# Shaping a minibinder against a Strongyloidea SCP domain

The starting design is a 70-residue helical minibinder. Its target is an SCP domain-containing protein from Strongyloidea nematodes, possibly a single domain of the full protein.

Target sequence: MYRMKYDCGAESYAQQSVANCRRTELPAYATGGHKQNLFVLNLAYANPKAVIHYALSQWWSQLARFGMRSNMMFYQSEYHRGARNVLKWAKMAWWNNRRVGCTVKNCGSFYLVSCMYSPGGLYVNQHVYRIAAVCSGCPHGQCDGQALCRW

Starting design: DEESINFFFRDFLKRVDIQQKNNLTPEQQIELYAEMVEAIEKAEERGLSDEEIEKILEEVDEEFLRRLRQ

Computed backbone of the complex, before any changes:
């Protein structure tokens, strides 16, 4: 897997997805082929860049908090884990991610963070990433003992 | 900002580990990230390397945690 590059087109879709301050992701047909993560922070005053970093941290931490099968295969059952799902992490880690764009919007009493990934996941019965692809796609070849990139 | 995004991705596991280990509240986490953003911006203006920035962020993390323990 290649490192993701920041993309203005993906950012534009992220901006569109939060323009109306809706607290829900866009339906798949409205994202221009991008795959979306959305985060809601119920806080009126914060540094917008810090909010983006916090959202990324919360999405990424799903794996450590909730876990996934060690073979990294994405099964239909991953959608049925309720609040303990790893779907946001999987969107970030998907093996074919090449482009990303993000935005933050101040909606008064809350902030929205949206990131759009392309081509992206999720696909049932595909690996989120393969152990070899993870190591080859990690910056400087960094891998931990859990077959995950250190980021 | 492409460079800031790439640097952040490389540092995710460290940031998550620190937050989980110390059980920071959401407000504390936002404050810490705000301090780190400021430090990164200053370091980029000075042209510091990624390794130098990483050292600075470690110091930011340590100082933030020290203030909480008082």

Two binder helices lie against a target helix. From helix 1, Phe8 meets target His53, Phe12 covers target Leu56, Trp60 and Met92, Leu13 touches target Trp60, and Val16 rests on target Ser57 and Ser61. From helix 2, Gln29 and Ile30 lean on target Tyr54, with Ile30 also reaching target Leu41. Binder Tyr33 spans target Ala50, His53, Tyr54 and Ser57, hydrogen-bonding to the serine. Further along, binder Ala34 touches target Asn47, while binder Val37 contacts target Lys49 and binder Glu41 forms a salt bridge with it.

All structures and outcomes here are computed, and none is confirmed by experiment. Each design makes swaps in the binder and is compared with the baseline, the best design up to that point.

## Design 1: F9V+R10K

F9V+R10K is a poorer predicted binder and is not kept. Neither helix 1 residue has a steady target contact in the starting design, and the variant cannot be placed reliably, so contacts do not explain the decline. Valine's weak preference for helices is one possible cause.

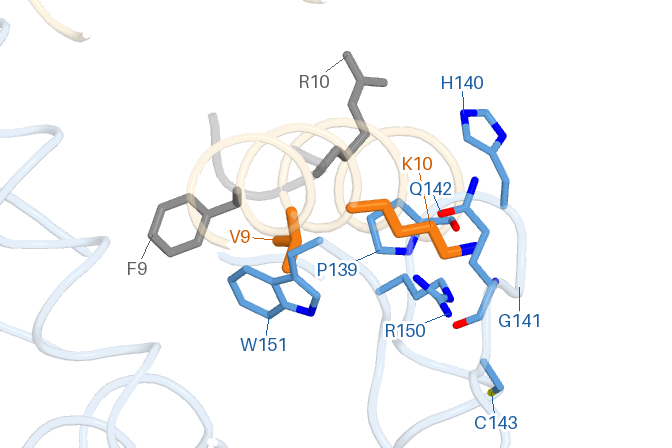
F9V+R10K laid onto the earlier pose near target His140, Arg150 and Trp151, with old side chains gray, new ones orange and target residues blue. Here and below, any dashes link polar atoms that lie close in one sampled model; a bond that most other predictions lack is treated as absent in the text.

## Design 2: V16A+V37L

With V16A+V37L the ranking is about the same, and the baseline stands. The first swap trims the helix 1 side chain on target Ser57 and Ser61, and the second lengthens the helix 2 side chain on target Lys49. The new pose is uncertain, so two neutral swaps cannot be told from a loss offset by a gain.

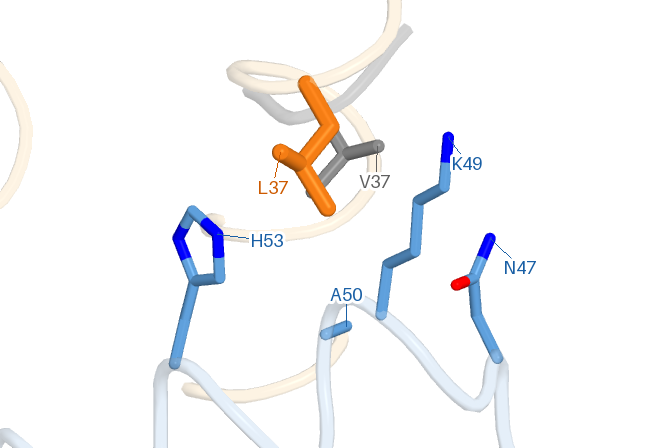
V37L beside target Asn47, Lys49, Ala50 and His53.

## Design 3: I5V+Q29R

I5V+Q29R ranks worse and is dropped. Binder Ile5 has no regular partner in the starting pose, whereas Gln29 lies against target Tyr54. A long, charged arginine may fit poorly there, but no dependable pose emerges, and either swap could be responsible.

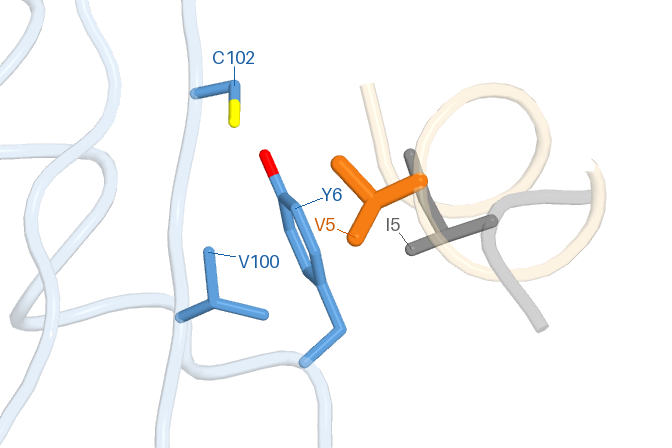
I5V near target Tyr6, Val100 and Cys102.

## Design 4: D1S+Q19M

D1S+Q19M is predicted to bind more tightly and becomes the baseline. Binder position 1 makes no lasting contact before or after. Gln19, in helix 1, only grazes target Ser57, and Met19 has no steady partner.

The pose shifts, however. Binder Met36 gains target His53, while Tyr33 gives up its hydrogen bond to target Ser57 and Ala34 its packing on target Asn47. The benefit may come indirectly from this reseating, and neither swap can be credited alone.

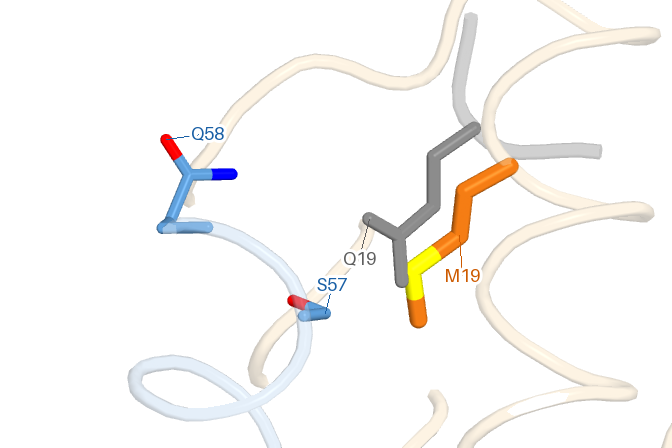
Q19M near target Ser57 and Gln58.

## Design 5: F9Y+Q29S

F9Y+Q29S leaves the modelled interaction essentially unchanged and is not adopted. Binder Phe9 touches target Met4 in the baseline, while Tyr9 meets target Leu148 instead. Ser29 keeps the glutamine's contact with target Tyr54.

As the pose moves, binder Val16, Met19 and Glu27 pick up target Ser61, Tyr54 and Leu43, respectively. Binder Phe8, Leu13 and Pro26 let go of target His53, Trp60 and Tyr54. These exchanges appear to cancel.

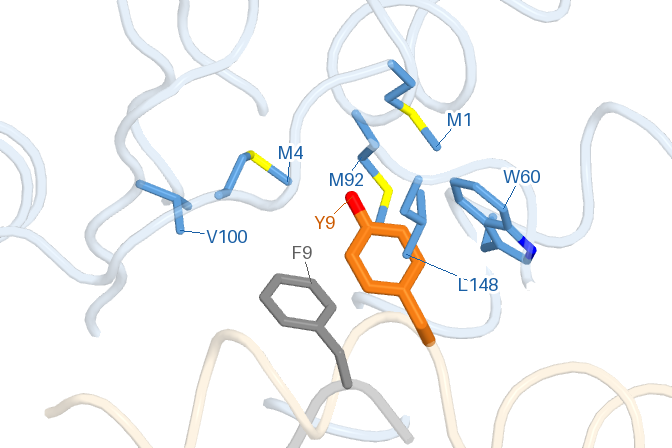
F9Y among target Met4, Trp60, Met92 and Leu148.

## Design 6: E2D+I30T

The modelled interaction gets much weaker with E2D+I30T, and the baseline stays. Binder Glu2 merely brushes target Lys5, but Ile30 packs against target Leu41 and Tyr54. Threonine keeps isoleucine's branching while bringing a hydroxyl to this nonpolar patch. That is the likelier cause, although the variant has no trustworthy pose to confirm it.

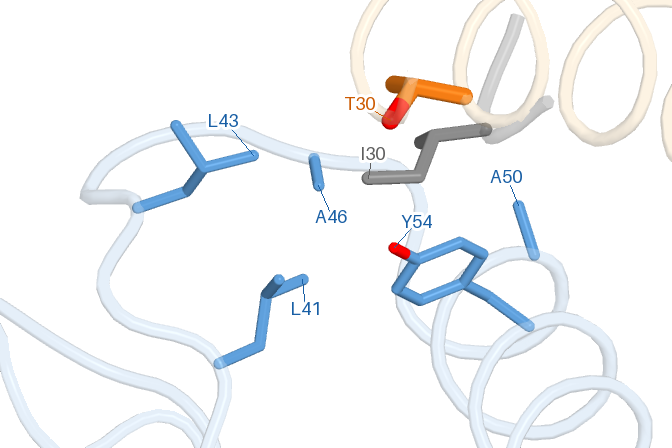
I30T laid onto the earlier pose beside target Leu41, Leu43 and Tyr54.

## Design 7: E2Y+E41Q

E2Y+E41Q is expected to hurt binding and is set aside. Both swaps remove a negative charge near a target lysine: binder Glu2 is at the edge of Lys5, and binder Glu41 pairs with Lys49. Glutamine can hydrogen-bond but cannot form a salt bridge. Losing that pairing is a plausible cost, though the new placement is unresolved.

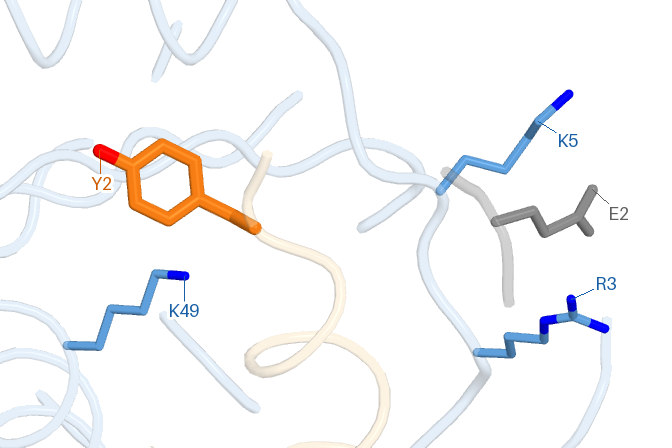
E2Y laid onto the earlier pose near target Arg3, Lys5 and Lys49.

## Design 8: N6Y+Y33N

N6Y+Y33N ranks far worse and is not kept. In the baseline, binder Asn6 touches and hydrogen-bonds to target Arg3, and the Tyr33 ring covers target Ala50, His53, Tyr54 and Ser57. Asparagine is too small to replace that broad surface. This probably contributes, but the pose is unreliable and the swap at position 6 may share the cost.

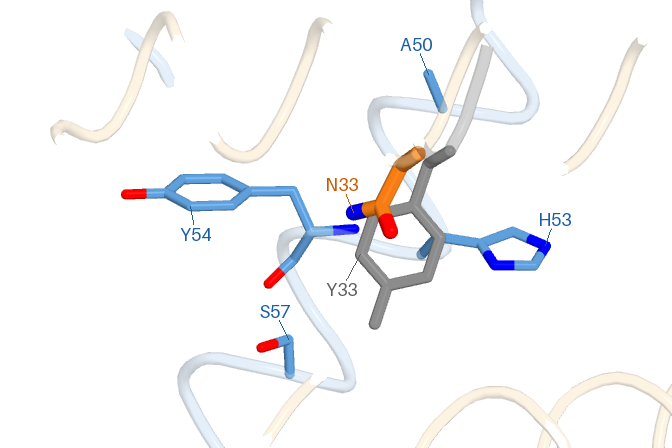
Y33N facing target Ala50, His53, Tyr54 and Ser57.

## Design 9: F12M+V37F

F12M+V37F is predicted to bind more weakly, so the baseline holds. Binder Phe12 sits against target Leu56, Ser57, Trp60 and Met92, where flexible methionine may pack less well than a rigid ring. At binder position 37, a ring may crowd target Lys49, which valine touches. Without a settled pose, both explanations remain tentative.

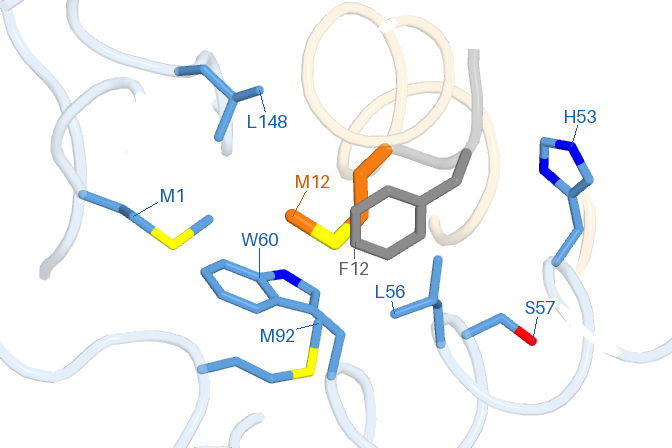
F12M laid onto the earlier pose among target Leu56, Ser57, Trp60 and Met92.

## Design 10: F9Y+I30F

F9Y+I30F is a much poorer predicted binder and is discarded. Its pose is undetermined, but earlier designs help. F9Y, at the binder position touching target Met4, is tolerated in design 5, which points toward I30F. Since threonine also accompanies a large drop, the site on target Leu41 and Tyr54 seems to need isoleucine's shape as well as its hydrophobicity.

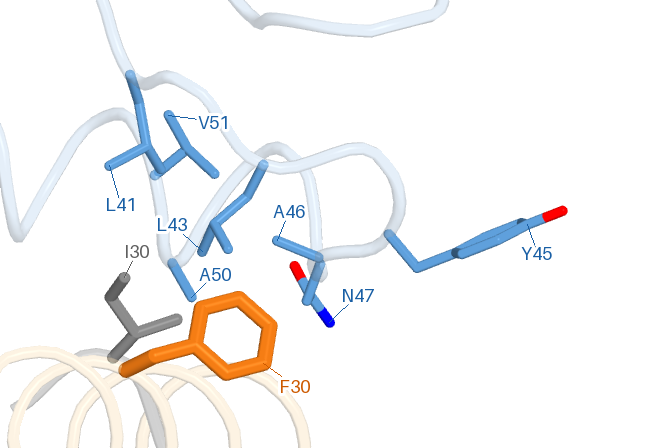
I30F laid onto the earlier pose near target Leu41, Leu43, Ala46 and Ala50.

## Design 11: I5F+N6F

I5F+N6F is a better predicted binder and takes over as the baseline. Near the start of helix 1, Ile5 contacts target Met4 and Tyr6, whereas Phe5 contacts target Tyr6 and reaches Val100 on a strand. Binder Phe6 loses asparagine's hydrogen bond to target Arg3 but still lies against that residue. The added nonpolar surface plausibly outweighs the lost bond, although each ring's share is unknown.

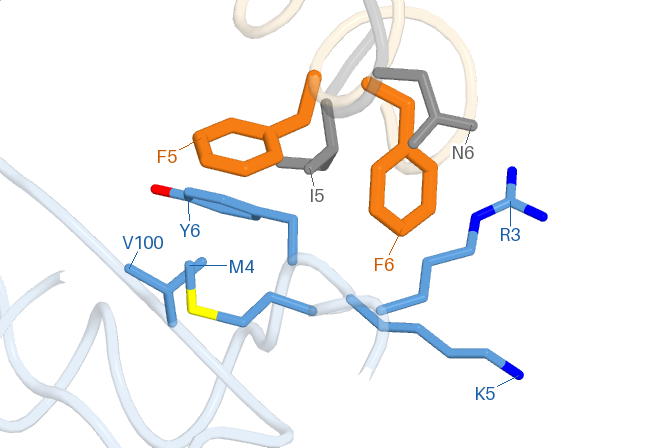
I5F+N6F beside target Arg3, Met4, Tyr6 and Val100.

## Design 12: Y33K+V37L

Y33K+V37L ranks worse and is not carried forward. Binder Lys33 still lies along target Ala50, His53 and Tyr54, and hydrogen-bonds to target Ser57 in place of packing on it. Binder Leu37 adds target Ala50 and His53 to valine's contact with Lys49.

Helix 2 also gains contacts through Glu27 and Ile30, but helix 1 loosens: Phe9, Phe12 and Val16 lose target Leu148, Trp60 and Ser57, respectively. A slender lysine may support the arrangement less well than a ring.

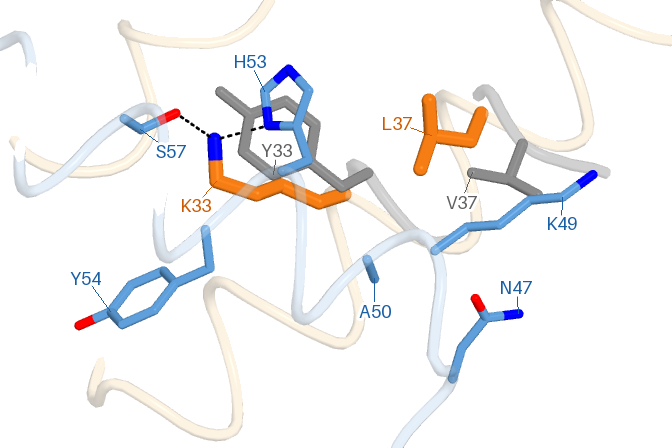
Y33K+V37L against target Lys49, Ala50, His53, Tyr54 and Ser57.

## Design 13: Y33K+D61M

Predicted binding weakens with Y33K+D61M, and the baseline remains. Binder position 61, in helix 3, has no steady target contact with either side chain. Lys33 makes the same contacts as in design 12. Binder Phe12 again leaves target Trp60, this time gaining His53, while binder Pro26 and Met36 lose target Tyr54 and His53.

Y33K is common to both declines, which suggests that its hydrogen bond does not repay the loss of the ring.

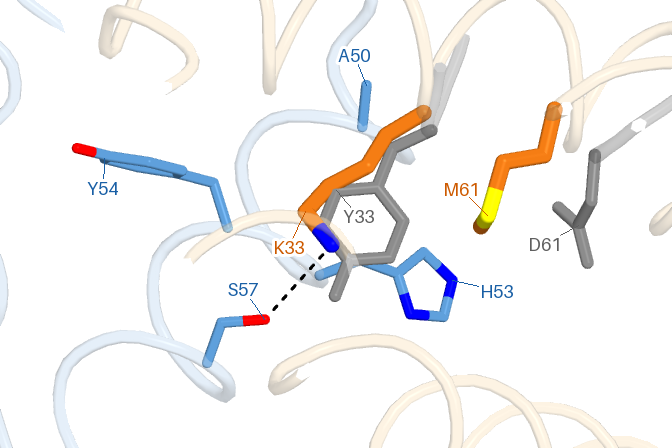
Y33K+D61M, shown with target Ala50, His53, Tyr54 and Ser57.

## Design 14: Y33Q+A34W

Y33Q+A34W is expected to hurt binding greatly and is dropped. Glutamine again removes the binder's ring from target Ala50, His53, Tyr54 and Ser57. Next door, tryptophan adds considerable bulk where binder Ala34 just skims target Asn47 and Ala50. Lost packing and crowding may both contribute, but no clear pose is available to separate them.

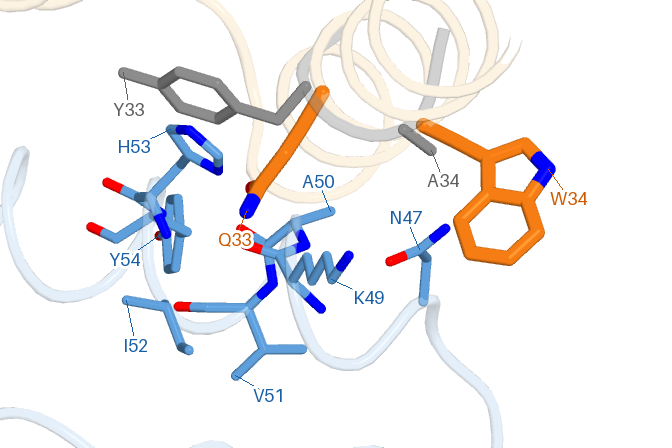
Y33Q+A34W laid onto the earlier pose near target Asn47, Ala50, His53 and Tyr54.

## Design 15: F8M+I30S

F8M+I30S ranks far worse, leaving the baseline in place. Binder Phe8 rests on target His53 and Leu56, and Ile30 on target Leu41 and Tyr54. Methionine removes a ring from the first site, and serine removes most of the nonpolar surface from the second. The pose is in doubt, but the result matches the other replacements of Ile30.

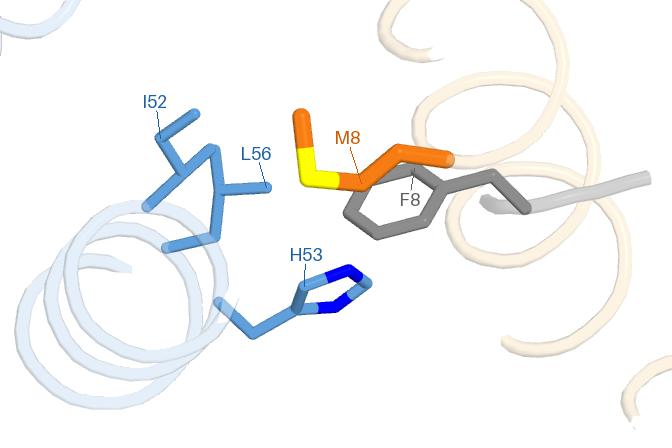
F8M near target Ile52, His53 and Leu56.

## Design 16: F7R+V37L

F7R+V37L is predicted to bind much more tightly and becomes the baseline. In helix 1, Phe7 has no steady contact, and Arg7 only brushes target His53. Binder Leu37 extends beyond target Lys49 to Ala50 and His53. Meanwhile, binder Ser1 gains a backbone hydrogen bond to target Tyr6, and binder Phe5 gains target Met4 and Leu56. Binder Phe12 loses target Leu56, Ser57 and Trp60.

Leucine seems to fill its site better, and arginine may suit a largely exposed position. V37L brings no net gain with its partners in designs 2 and 12, however, so the credit belongs to the pair.

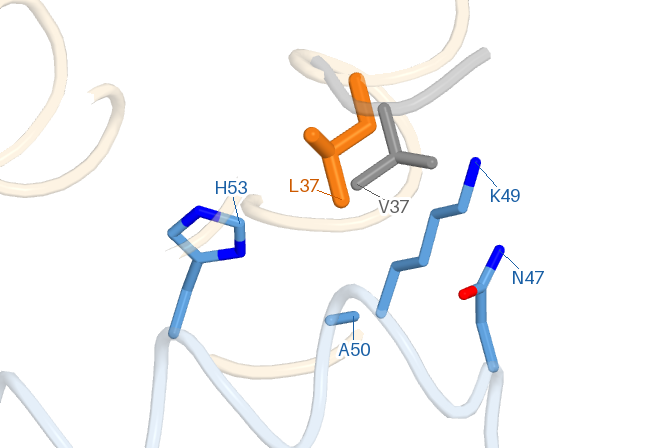
V37L against target Asn47, Lys49, Ala50 and His53.

## Design 17: R7Y+L37N

The modelled interaction becomes far weaker with R7Y+L37N, which is not kept. Tyrosine restores a ring at binder position 7, at the fringe of target His53. Asparagine resembles leucine in size but offers a polar amide to target Lys49, Ala50 and His53. The loss of nonpolar packing may matter, though both positions change and the variant cannot be docked with confidence.

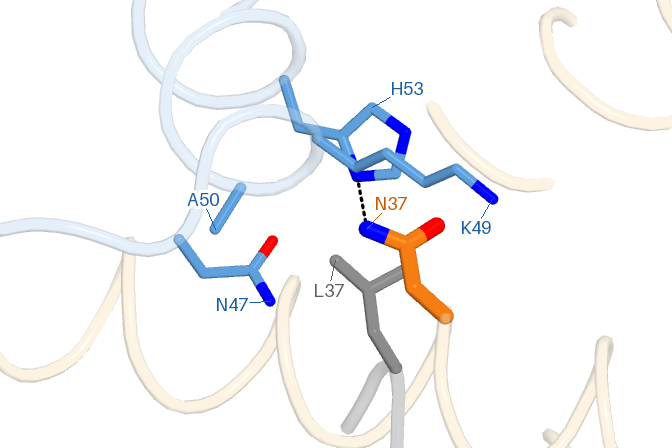
L37N beside target Asn47, Lys49, Ala50 and His53.

## Design 18: E2P+F8E

E2P+F8E is a far poorer predicted binder, and the baseline stands. Binder Pro2 retains glutamate's contact with target Tyr6. Binder Phe8 covers target His53, Leu56, Ser57 and Trp60, whereas Glu8 forms a salt bridge with target Lys49 and a hydrogen bond to His53.

Binder Phe6 takes over target Met4 and Val100 from Phe5, binder Phe9 gains target Leu56, and Ser1 loses its backbone bond. The new polar links apparently cannot replace the ring's packing, although proline may also disturb the start of the helix.

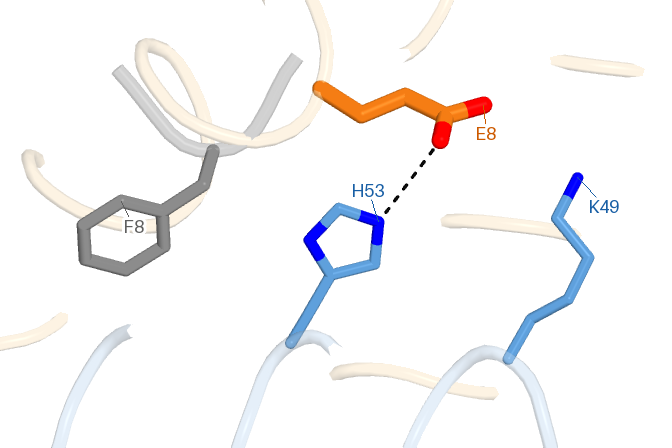
F8E with target Lys49 and His53, the old binder laid onto the new pose.

## What the target wants from a binder

Design 16 is the best overall. It carries D1S+I5F+N6F+F7R+Q19M+V37L, ranks far better than the starting design and has a confidently predicted interface.

Final sequence: SEESFFRFFRDFLKRVDIMQKNNLTPEQQIELYAEMLEAIEKAEERGLSDEEIEKILEEVDEEFLRRLRQ

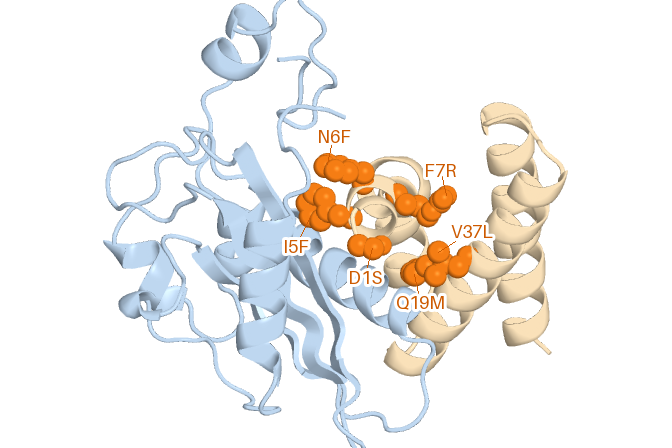
The final complex, with the target pale blue, the binder pale orange and side chains that differ from the start as orange spheres.

The predictions favor broad nonpolar and aromatic packing. On binder helix 1, Phe5 meets target Met4, Tyr6, Leu56, Val100, Cys102 and Tyr117, with Phe6 beside it on target Lys5 and Tyr6. Binder Phe8 spans target His53, Leu56, Ser57 and Trp60. Binder Phe9 and Leu13 also cover target Trp60, and Phe12 rests on target His53. Backbone hydrogen bonds link binder Ser1 and Ser4 to target Tyr6 and His53.

On helix 2, the predictions favor isoleucine at position 30 for target Leu41 and Tyr54, tyrosine at 33 for target Ala50, His53 and Tyr54, and leucine at 37 for target Lys49, Ala50 and His53. That leucine does best alongside arginine at binder position 7.

The predictions disfavor polar or bulkier replacements for Ile30, polar or aromatic residues at position 37, and giving up the rings at 8, 12 and 33, even where a hydrogen bond or salt bridge is gained. Because every design changes a pair of residues, the firmest of these preferences are the ones that recur with different partners: keeping Ile30 and Tyr33.